# Side-chain changes in a minibinder against biphenyl 2,3-dioxygenase

This site on biphenyl 2,3-dioxygenase from a Dehalococcoidia bacterium poses a mixed chemical problem. It combines a phenylalanine-rich strand, whose backbone offers hydrogen bonds, with loops bearing both hydrophobic and charged residues. A binder must cover the nonpolar groups without leaving polar ones unpaired. All structures and binding outcomes here are computed predictions, and none comes from an experiment.

Target sequence: MSEKTDGEIPFTPVGPADMLKPGESAIIEIEDDSIVLVNLRDGYFAIENRCSHDDGPLGQGRLVGYEIDCPRHGAKFDVRDGAAKSLPAFRPVASFPVRYNEDTDEIEVQYKKPEPPKVIEDPRGFNFNFS

Starting minibinder, 91 residues: MRLKGTMTNPEGTVMDVVMEIDFENEPPRAYLWNADDAEYGLPPAFSGEAEKLSDTTWELNYPDRPDYYYRIDLRQVSENRHVARGWLRRR

Computed backbone of the complex, before any changes:
């Protein structure tokens, strides 16, 4: 279960608590968008279904540990926080809080539509050190 | 020219990389691998035409997004060491 929440956005049910076995992932449609829901040994996690490199669908990618591979070009992202872990991705994808609802036995996600960056340039840049 | 080292993104994530510029093409072609992929002979994460703008400045195509490019300022700081800064820029 994710510990990060935005208290004013509601949690939306996405399925029963046993919808995925540990190690499985699924693409979930929500608010005219899609997300990747992942069940791991330490709980459910959710990230946006769009690779930050090429907008390709992440939910069809291979999951190894906490990392999911974009199937288009193999960029790896940590499903817990969306961090980019390998080339060709340079920026994270959005992640969403997930909780278990004891009253309904359902998994719920606090979904907020990610806003794409208006400027993709970062003045800090990327630093390379070759030897 | 083939360079092995690290790339650090603005969030501080460090990735091991190999960069190659192949001057036998016209225009030259640049390649960027995750280092493990390069070690096992797997395809690069980026490849494309490189345009040398000055002694230190290159532009590389950004795959699948023709409205963007990479600007790379690369310089040799000693006989066996290079440093660079790169940016994703809009045309």
């Amino acid at each position: 279960m994710s510990e990060k929440t935005d208290g004013e956005i509601p949690f939306t049910p996405v399925g029963p608590a046993d919808m995925l076995k540990p190690g499985e992932s699924a693409i979930i449609e929500i608010e005219d968008d899609s997300i990747v829901l992942v069940n791991l040994r330490d709980g459910y996690f959710a990230i946006e279904n769009r690779c930050s490199h090429d907008d390709g669908p992440l939910g069809q990618g291979r999951l190894v540990g906490y990392e999911i591979d974009c199937p288009r070009h193999g960029a790896k992202f940590d499903v817990r926080d969306g961090a980019a872990k390998s080339l060709p991705a340079f920026r994270p994808v959005a992640s969403f809080p997930v909780r278990y609802n004891e009253d309904t036995d359902e998994i719920e996600v606090q979904y907020k539509k990610p806003e794409p960056p208006k400027v993709i340039e970062d003045p800090r840049g990327f630093n390379f050190n070759f030897s | 020219m083939r360079l092995k080292g690290t790339m650090t993104n603005p969030e501080g994530t460090v990735m091991d990389v190999v960069m190659e510029i192949d001057f036998e093409n016209e225009p030259p072609r640049a390649y960027l691998w995750n280092a493990d992929d390069a070690e096992y002979g797997l395809p690069p994460a980026f490849s494309g035409e490189a345009e040398k703008l000055s002694d230190t400045t290159w532009e590389l195509n950004y795959p699948d997004r023709p409205d963007y490019y990479y600007r790379i300022d690369l310089r040799q700081v000693s006989e066996n060491r290079h440093v660079a800064r790169g940016w994703l820029r809009r045309r």

In the starting model, binder strands 1 and 7 pair with either side of the target strand F126 to F130. Each trial is compared with the parent sequence, the best design up to that point. Changes always refer to binder residues.

Trial 1. After M7->W, Y70->G and N80->I, the binder is predicted to bind more loosely. In the parent sequence, M7 on strand 1 rests against target L87, F90, F126 and F128, Y70 on strand 6 meets target F90, and loop residue N80 is peripheral. The variant cannot be placed reliably. Tryptophan may crowd the hydrophobic cluster and glycine may leave a hole, but their effects are not separable.

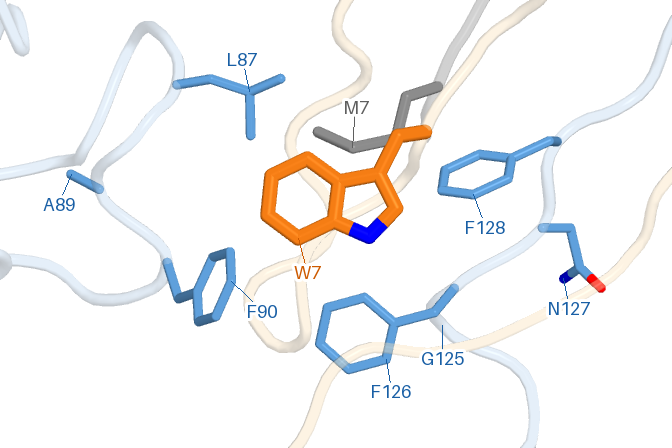
M7->W near target L87, F90, F126 and F128, with the old side chain gray, the new one orange and target residues blue. Each close-up shows one of several predicted models, with close polar atoms joined by dashes; some don't hold up in repeat predictions, and the text doesn't count them.

Trial 2. Per the model, combining T6->R and A84->R probably impairs recognition of the target. Binder T6 and A84, on strands 1 and 7, form backbone hydrogen bonds with target N129 and F128, respectively, and A84 also nestles against that phenylalanine. No dependable complex emerges. A bulky, charged side chain beside that ring is a plausible cause.

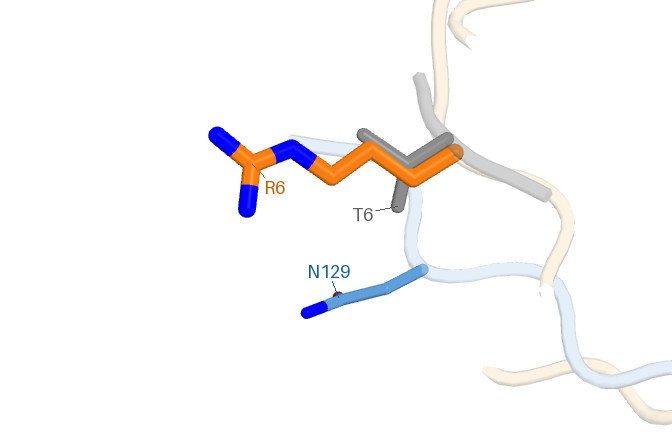
T6->R beside target N129.

Trial 3. Introducing G86->A is predicted to raise binding to the target. This strand 7 position keeps its backbone hydrogen bond with target F126 and now also packs against it. Binder V17 and L32 gain contact with target F128, while some contacts with target D122 and R124 disappear. The methyl group may fill a small gap and steady the strand, since alanine is less flexible than glycine. The change is carried forward.

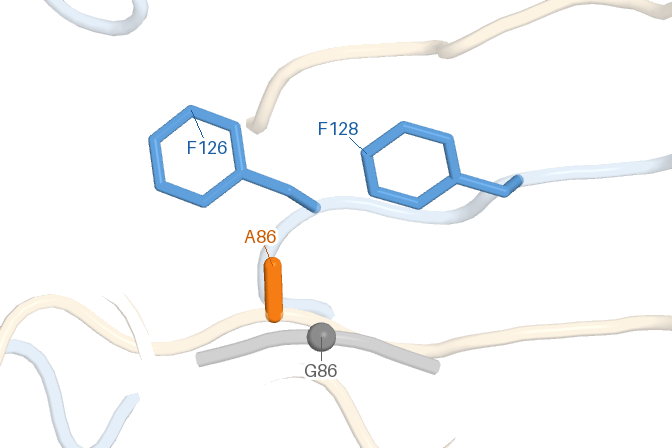
G86->A with target F126 and F128.

Trial 4. After N80->D and R89->Y, the binder is expected to bind more loosely. In the parent sequence, loop residue N80 only grazes target F130 and S131, and R89 on strand 7 only grazes target E121. The variant has no reliable docking position, which such marginal contacts do not explain.

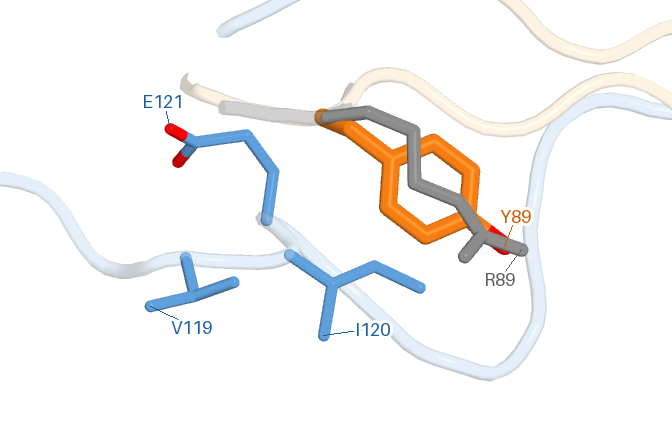
R89->Y near target V119, I120 and E121.

Trial 5. Per the model, the set W33->F, R65->H and A84->Y probably impairs recognition of the target. Position 33 on strand 3 stays marginal. On strand 5, H65 hydrogen-bonds to target H53 but lacks arginine's salt bridge with target D55. Binder Y84 touches target F130 instead of F128, and positions 82, 84 and 88 lose their backbone pairing. Together with trial 2, this suggests that large residues at binder position 84 pry strand 7 away.

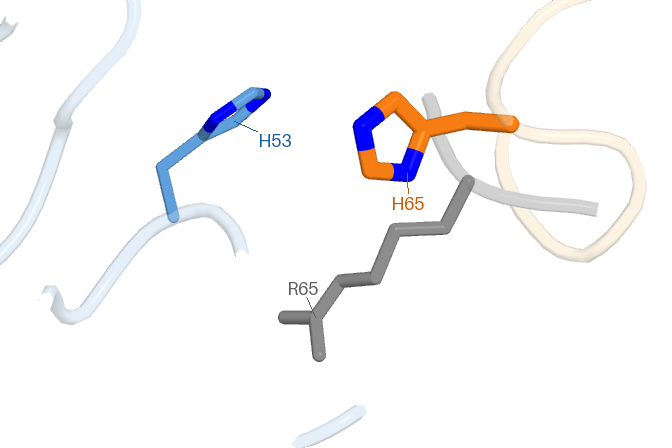
R65->H beside target H53, with the old binder laid onto the new pose.

Trial 6. Introducing F46->I and R65->K is predicted to raise binding to the target. On strand 4, I46 keeps contact with target P88 and F90 but gives up H53. Binder K65 preserves the salt bridge with target D55 and shifts from H53 to S52, although it nears the like-charged target R91. That arginine gains a salt bridge from binder D64 and a hydrogen bond from binder Y70. The smaller side chains may let this polar network form. Both changes are kept.

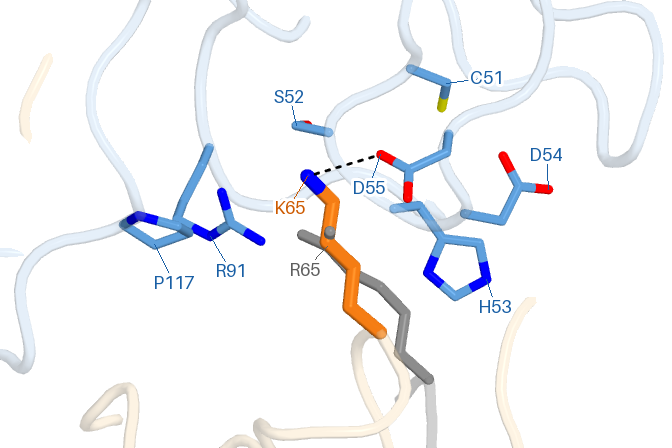
R65->K among target S52, H53, D55 and R91.

Trial 7. After A45->G and D64->E, the binder is predicted to bind much more loosely. Binder A45 on strand 4 had rested on target L87 and P88, and D64 on strand 5 had paired with target R91. The model finds no convincing arrangement for the variant. Glycine removes a nonpolar contact, while glutamate keeps the charge but may hold it too far out.

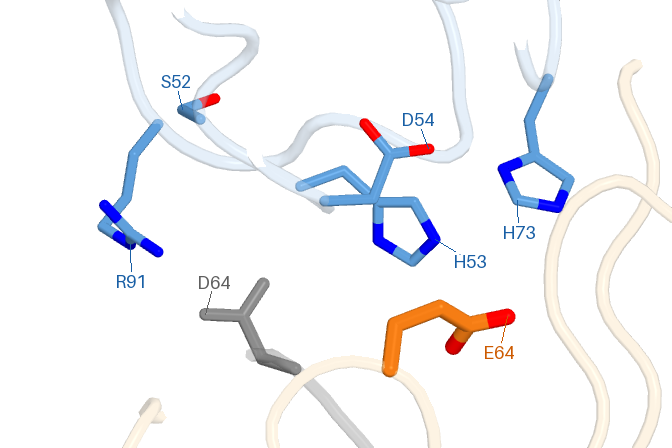
D64->E near target H53 and R91, with the variant laid onto the earlier design's pose.

Trial 8. Per the model, combining T6->R, D64->R, L74->M and R81->E probably impairs recognition of the target severely. Binder R6 retains its backbone bond with target N129, and M74 on strand 6 still meets target F130. Binder R64 contacts target S52 and H53 but forfeits the salt bridge with R91, and E81 on strand 7 drops a hydrogen bond to target N129. Charge reversal beside target R91 is a reasonable suspect, though it is not tested alone.

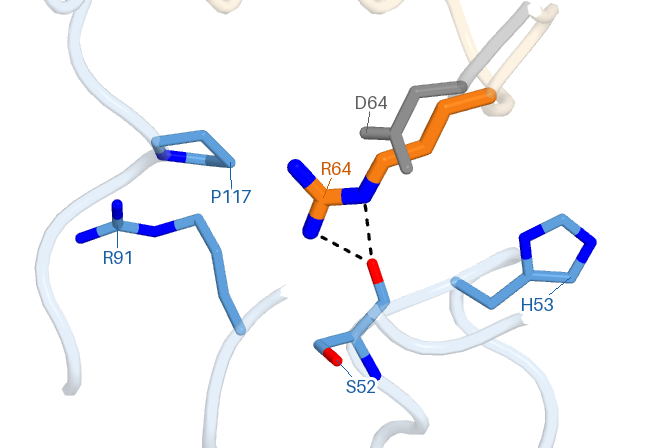
D64->R near target S52, H53 and R91.

Trial 9. Introducing L32->I, I46->E and A86->L is predicted to lower binding to the target sharply. All three positions make hydrophobic contacts in the parent sequence: L32 on strand 3 with target L87, F90 and F128, I46 with target P88 and F90, and A86 with target F126. The variant's placement is uncertain. Glutamate may be costly to bury, and leucine may overfill a space that accepts alanine.

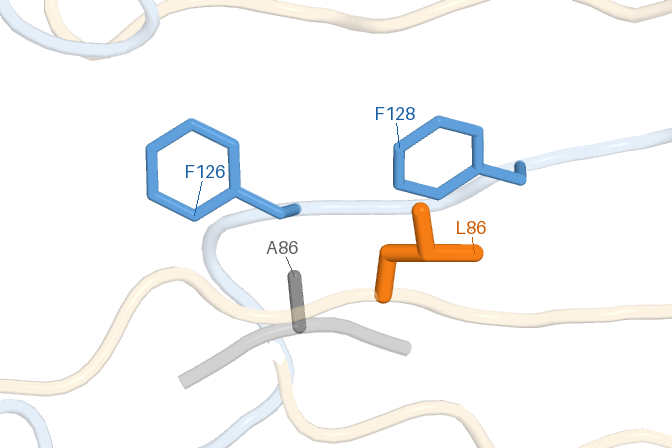
A86->L near target F126 and F128, with the variant laid onto the earlier design's pose.

Trial 10. After P10->Y and R85->W, the binder is expected to bind much more loosely. Binder P10, in the loop after strand 1, had nestled against target G125 and F126, and R85 on strand 7 against target P123. No trustworthy complex is obtained. Large rings may fit poorly against this stretch, and removing proline may loosen the binder's loop.

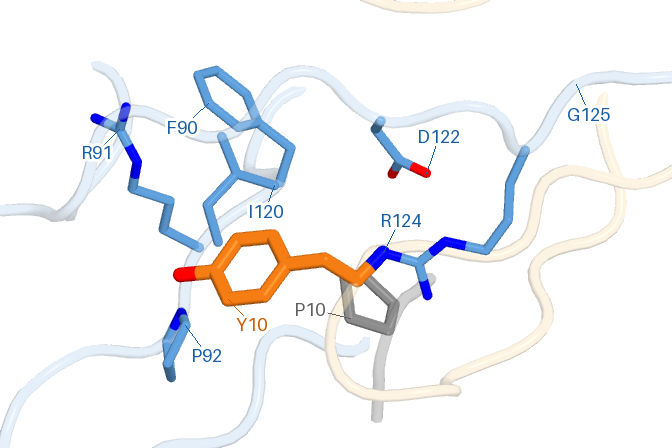
P10->Y near target D122, R124 and G125.

Trial 11. Per the model, the set V17->I, P66->Y, R81->K and R85->K probably enhances recognition of the target. On strand 2, I17 meets target L87, F128 and F130, as valine did, and may fill the space better. Loop residue Y66 brushes target D55. Binder K81 loses the hydrogen bond to target N129, while K85 adds contact with target N127. Elsewhere, binder K65 and Y68 gain hydrogen bonds to the target backbone, and L32 and I46 lose some packing. No single change can be credited, and all four are kept.

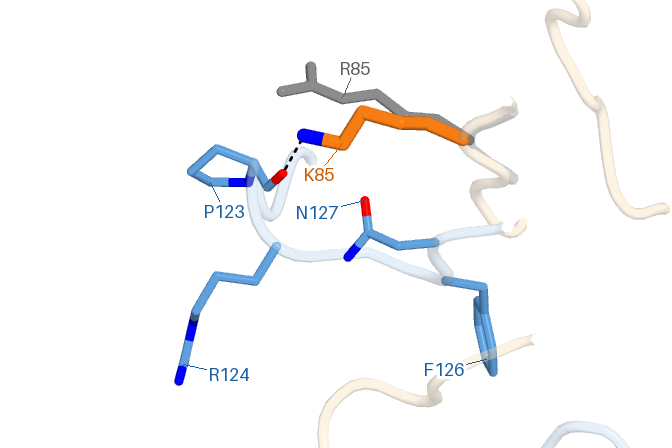
R85->K with target P123, R124, F126 and N127.

Trial 12. Introducing K52->Q, R71->Q and I72->V is predicted to raise binding to the target. Binder positions 52 and 71, on strands 4 and 6, have no persistent target contact before or after, and V72 touches target F128 as isoleucine did. Binder P10 and D64 gain hydrogen bonds to target R124 and H53, respectively, while A86 loses its packing and Y68 its hydrogen bond. The local contacts do not explain the gain, which may be indirect. All three changes are carried forward.

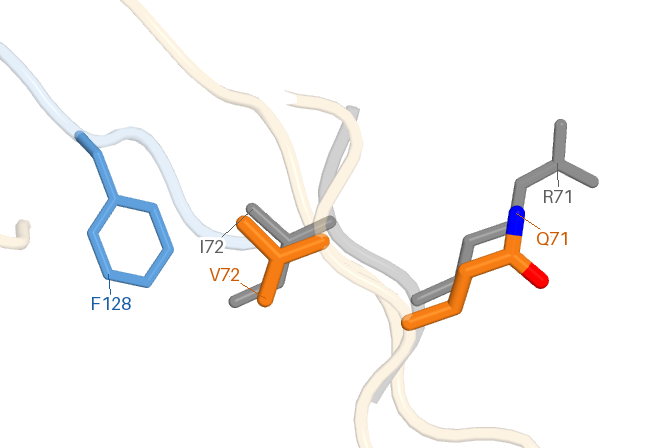
I72->V and R71->Q, shown with target F128.

Trial 13. After Y70->F, the binder is predicted to bind much more loosely. The ring still lies against target F90 and F126, but the hydrogen bond to target R91 is gone. Hydrogen bonds from binder N9, P10 and D64 also vanish, despite some new packing elsewhere. Because only a hydroxyl is removed, that group appears to help organize the surrounding polar contacts.

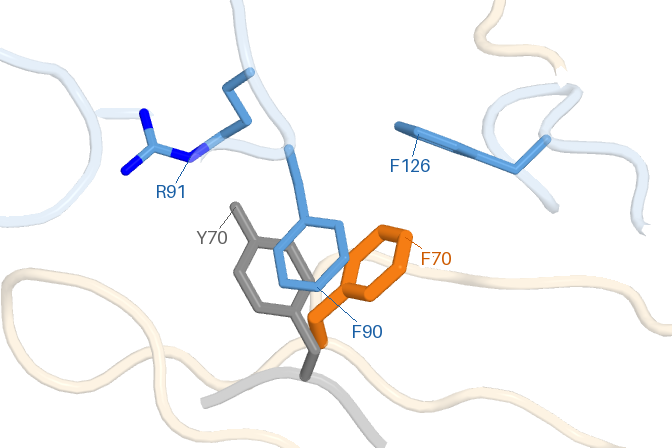
Y70->F with target F90, R91 and F126.

Trial 14. Per the model, I17->Q probably impairs recognition of the target severely. Isoleucine had sat among target L87, F128 and F130, and the variant has no credible bound arrangement. Valine and isoleucine both fit here, so the likely problem is a polar amide buried without hydrogen-bond partners.

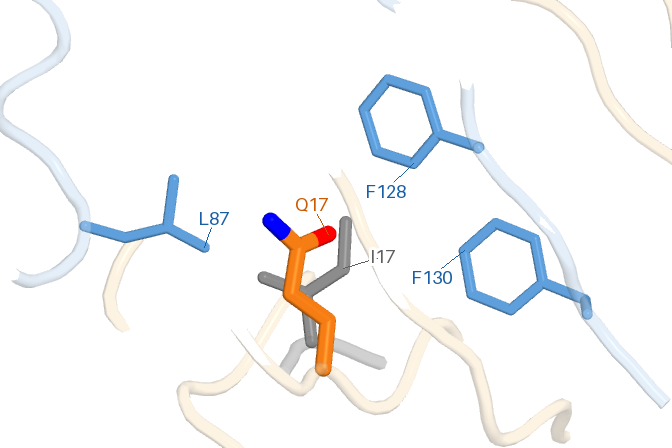
I17->Q among target L87, F128 and F130.

Trial 15. Introducing K65->Q and R89->H is predicted to lower binding to the target sharply. Binder Q65 hydrogen-bonds to target C51, D55 and R91, but loses lysine's salt bridge with D55 and its backbone pairing with H53. Binder H89 gives up contact with target I120. As in trial 5, neutral hydrogen bonds seem a poor substitute for a positive charge at position 65, although other changes accompany both tests.

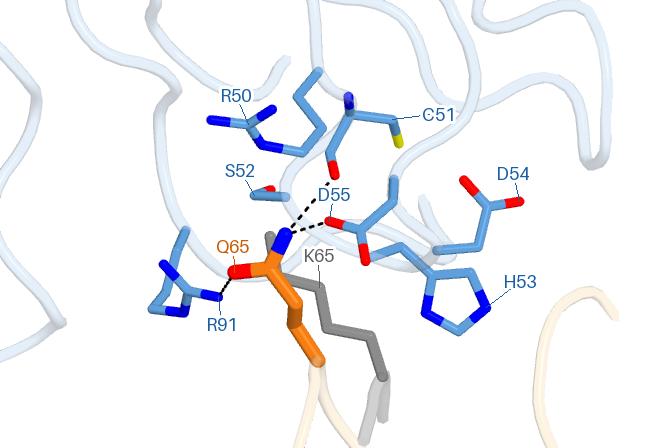
K65->Q near target C51, H53, D55 and R91.

Trial 16. After P10->A, A45->N and L88->R, the binder is expected to bind much more loosely. Binder A10 loses the backbone bond to target R124 and most of proline's packing, and N45 keeps target L87 but not P88. On strand 7, R88 loses contact with target P117 and backbone pairing with I120, and places a positive charge beside target R91. Repulsion and lost packing may both contribute.

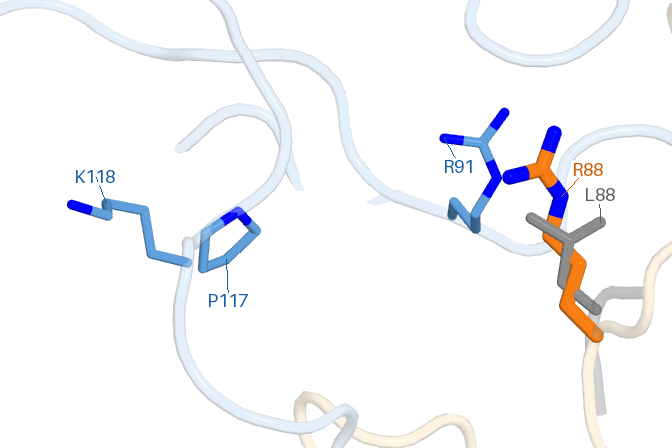
L88->R near target R91, P117 and K118.

The best design overall comes from trial 12 and is predicted to bind far better than the start, with a confidently modelled interface.

Final sequence: MRLKGTMTNPEGTVMDIVMEIDFENEPPRAYLWNADDAEYGLPPAISGEAEQLSDTTWELNYPDKYDYYYQVDLRQVSENKHVAKAWLRRR

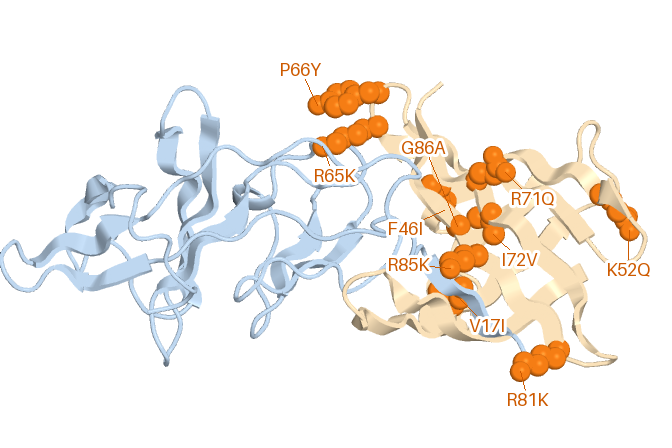
The final complex, with the target pale blue, the binder pale orange and side chains that differ from the start as orange spheres.

For this target, the predictions favor backbone pairing along both sides of its F126 to F130 strand, through binder positions 4, 6, 8, 82, 84 and 86, with alanine at the last two. They favor hydrophobic cover for target L87, F90, F126, F128 and F130, supplied by binder M7, M15, I17, M19, L32, V72 and L74. At the polar edge, they favor binder Y70 and D64 facing target R91, and a positive residue, here K65, facing target D55. Binder P10, A45 and L88 appear worth retaining.

The clearest things to avoid, each tested alone, are glutamine at binder position 17 and loss of the Y70 hydroxyl. Combined changes argue more tentatively against bulk at binder positions 7, 84 and 86, neutralizing position 65, and arginine at position 64 or 88, beside target R91.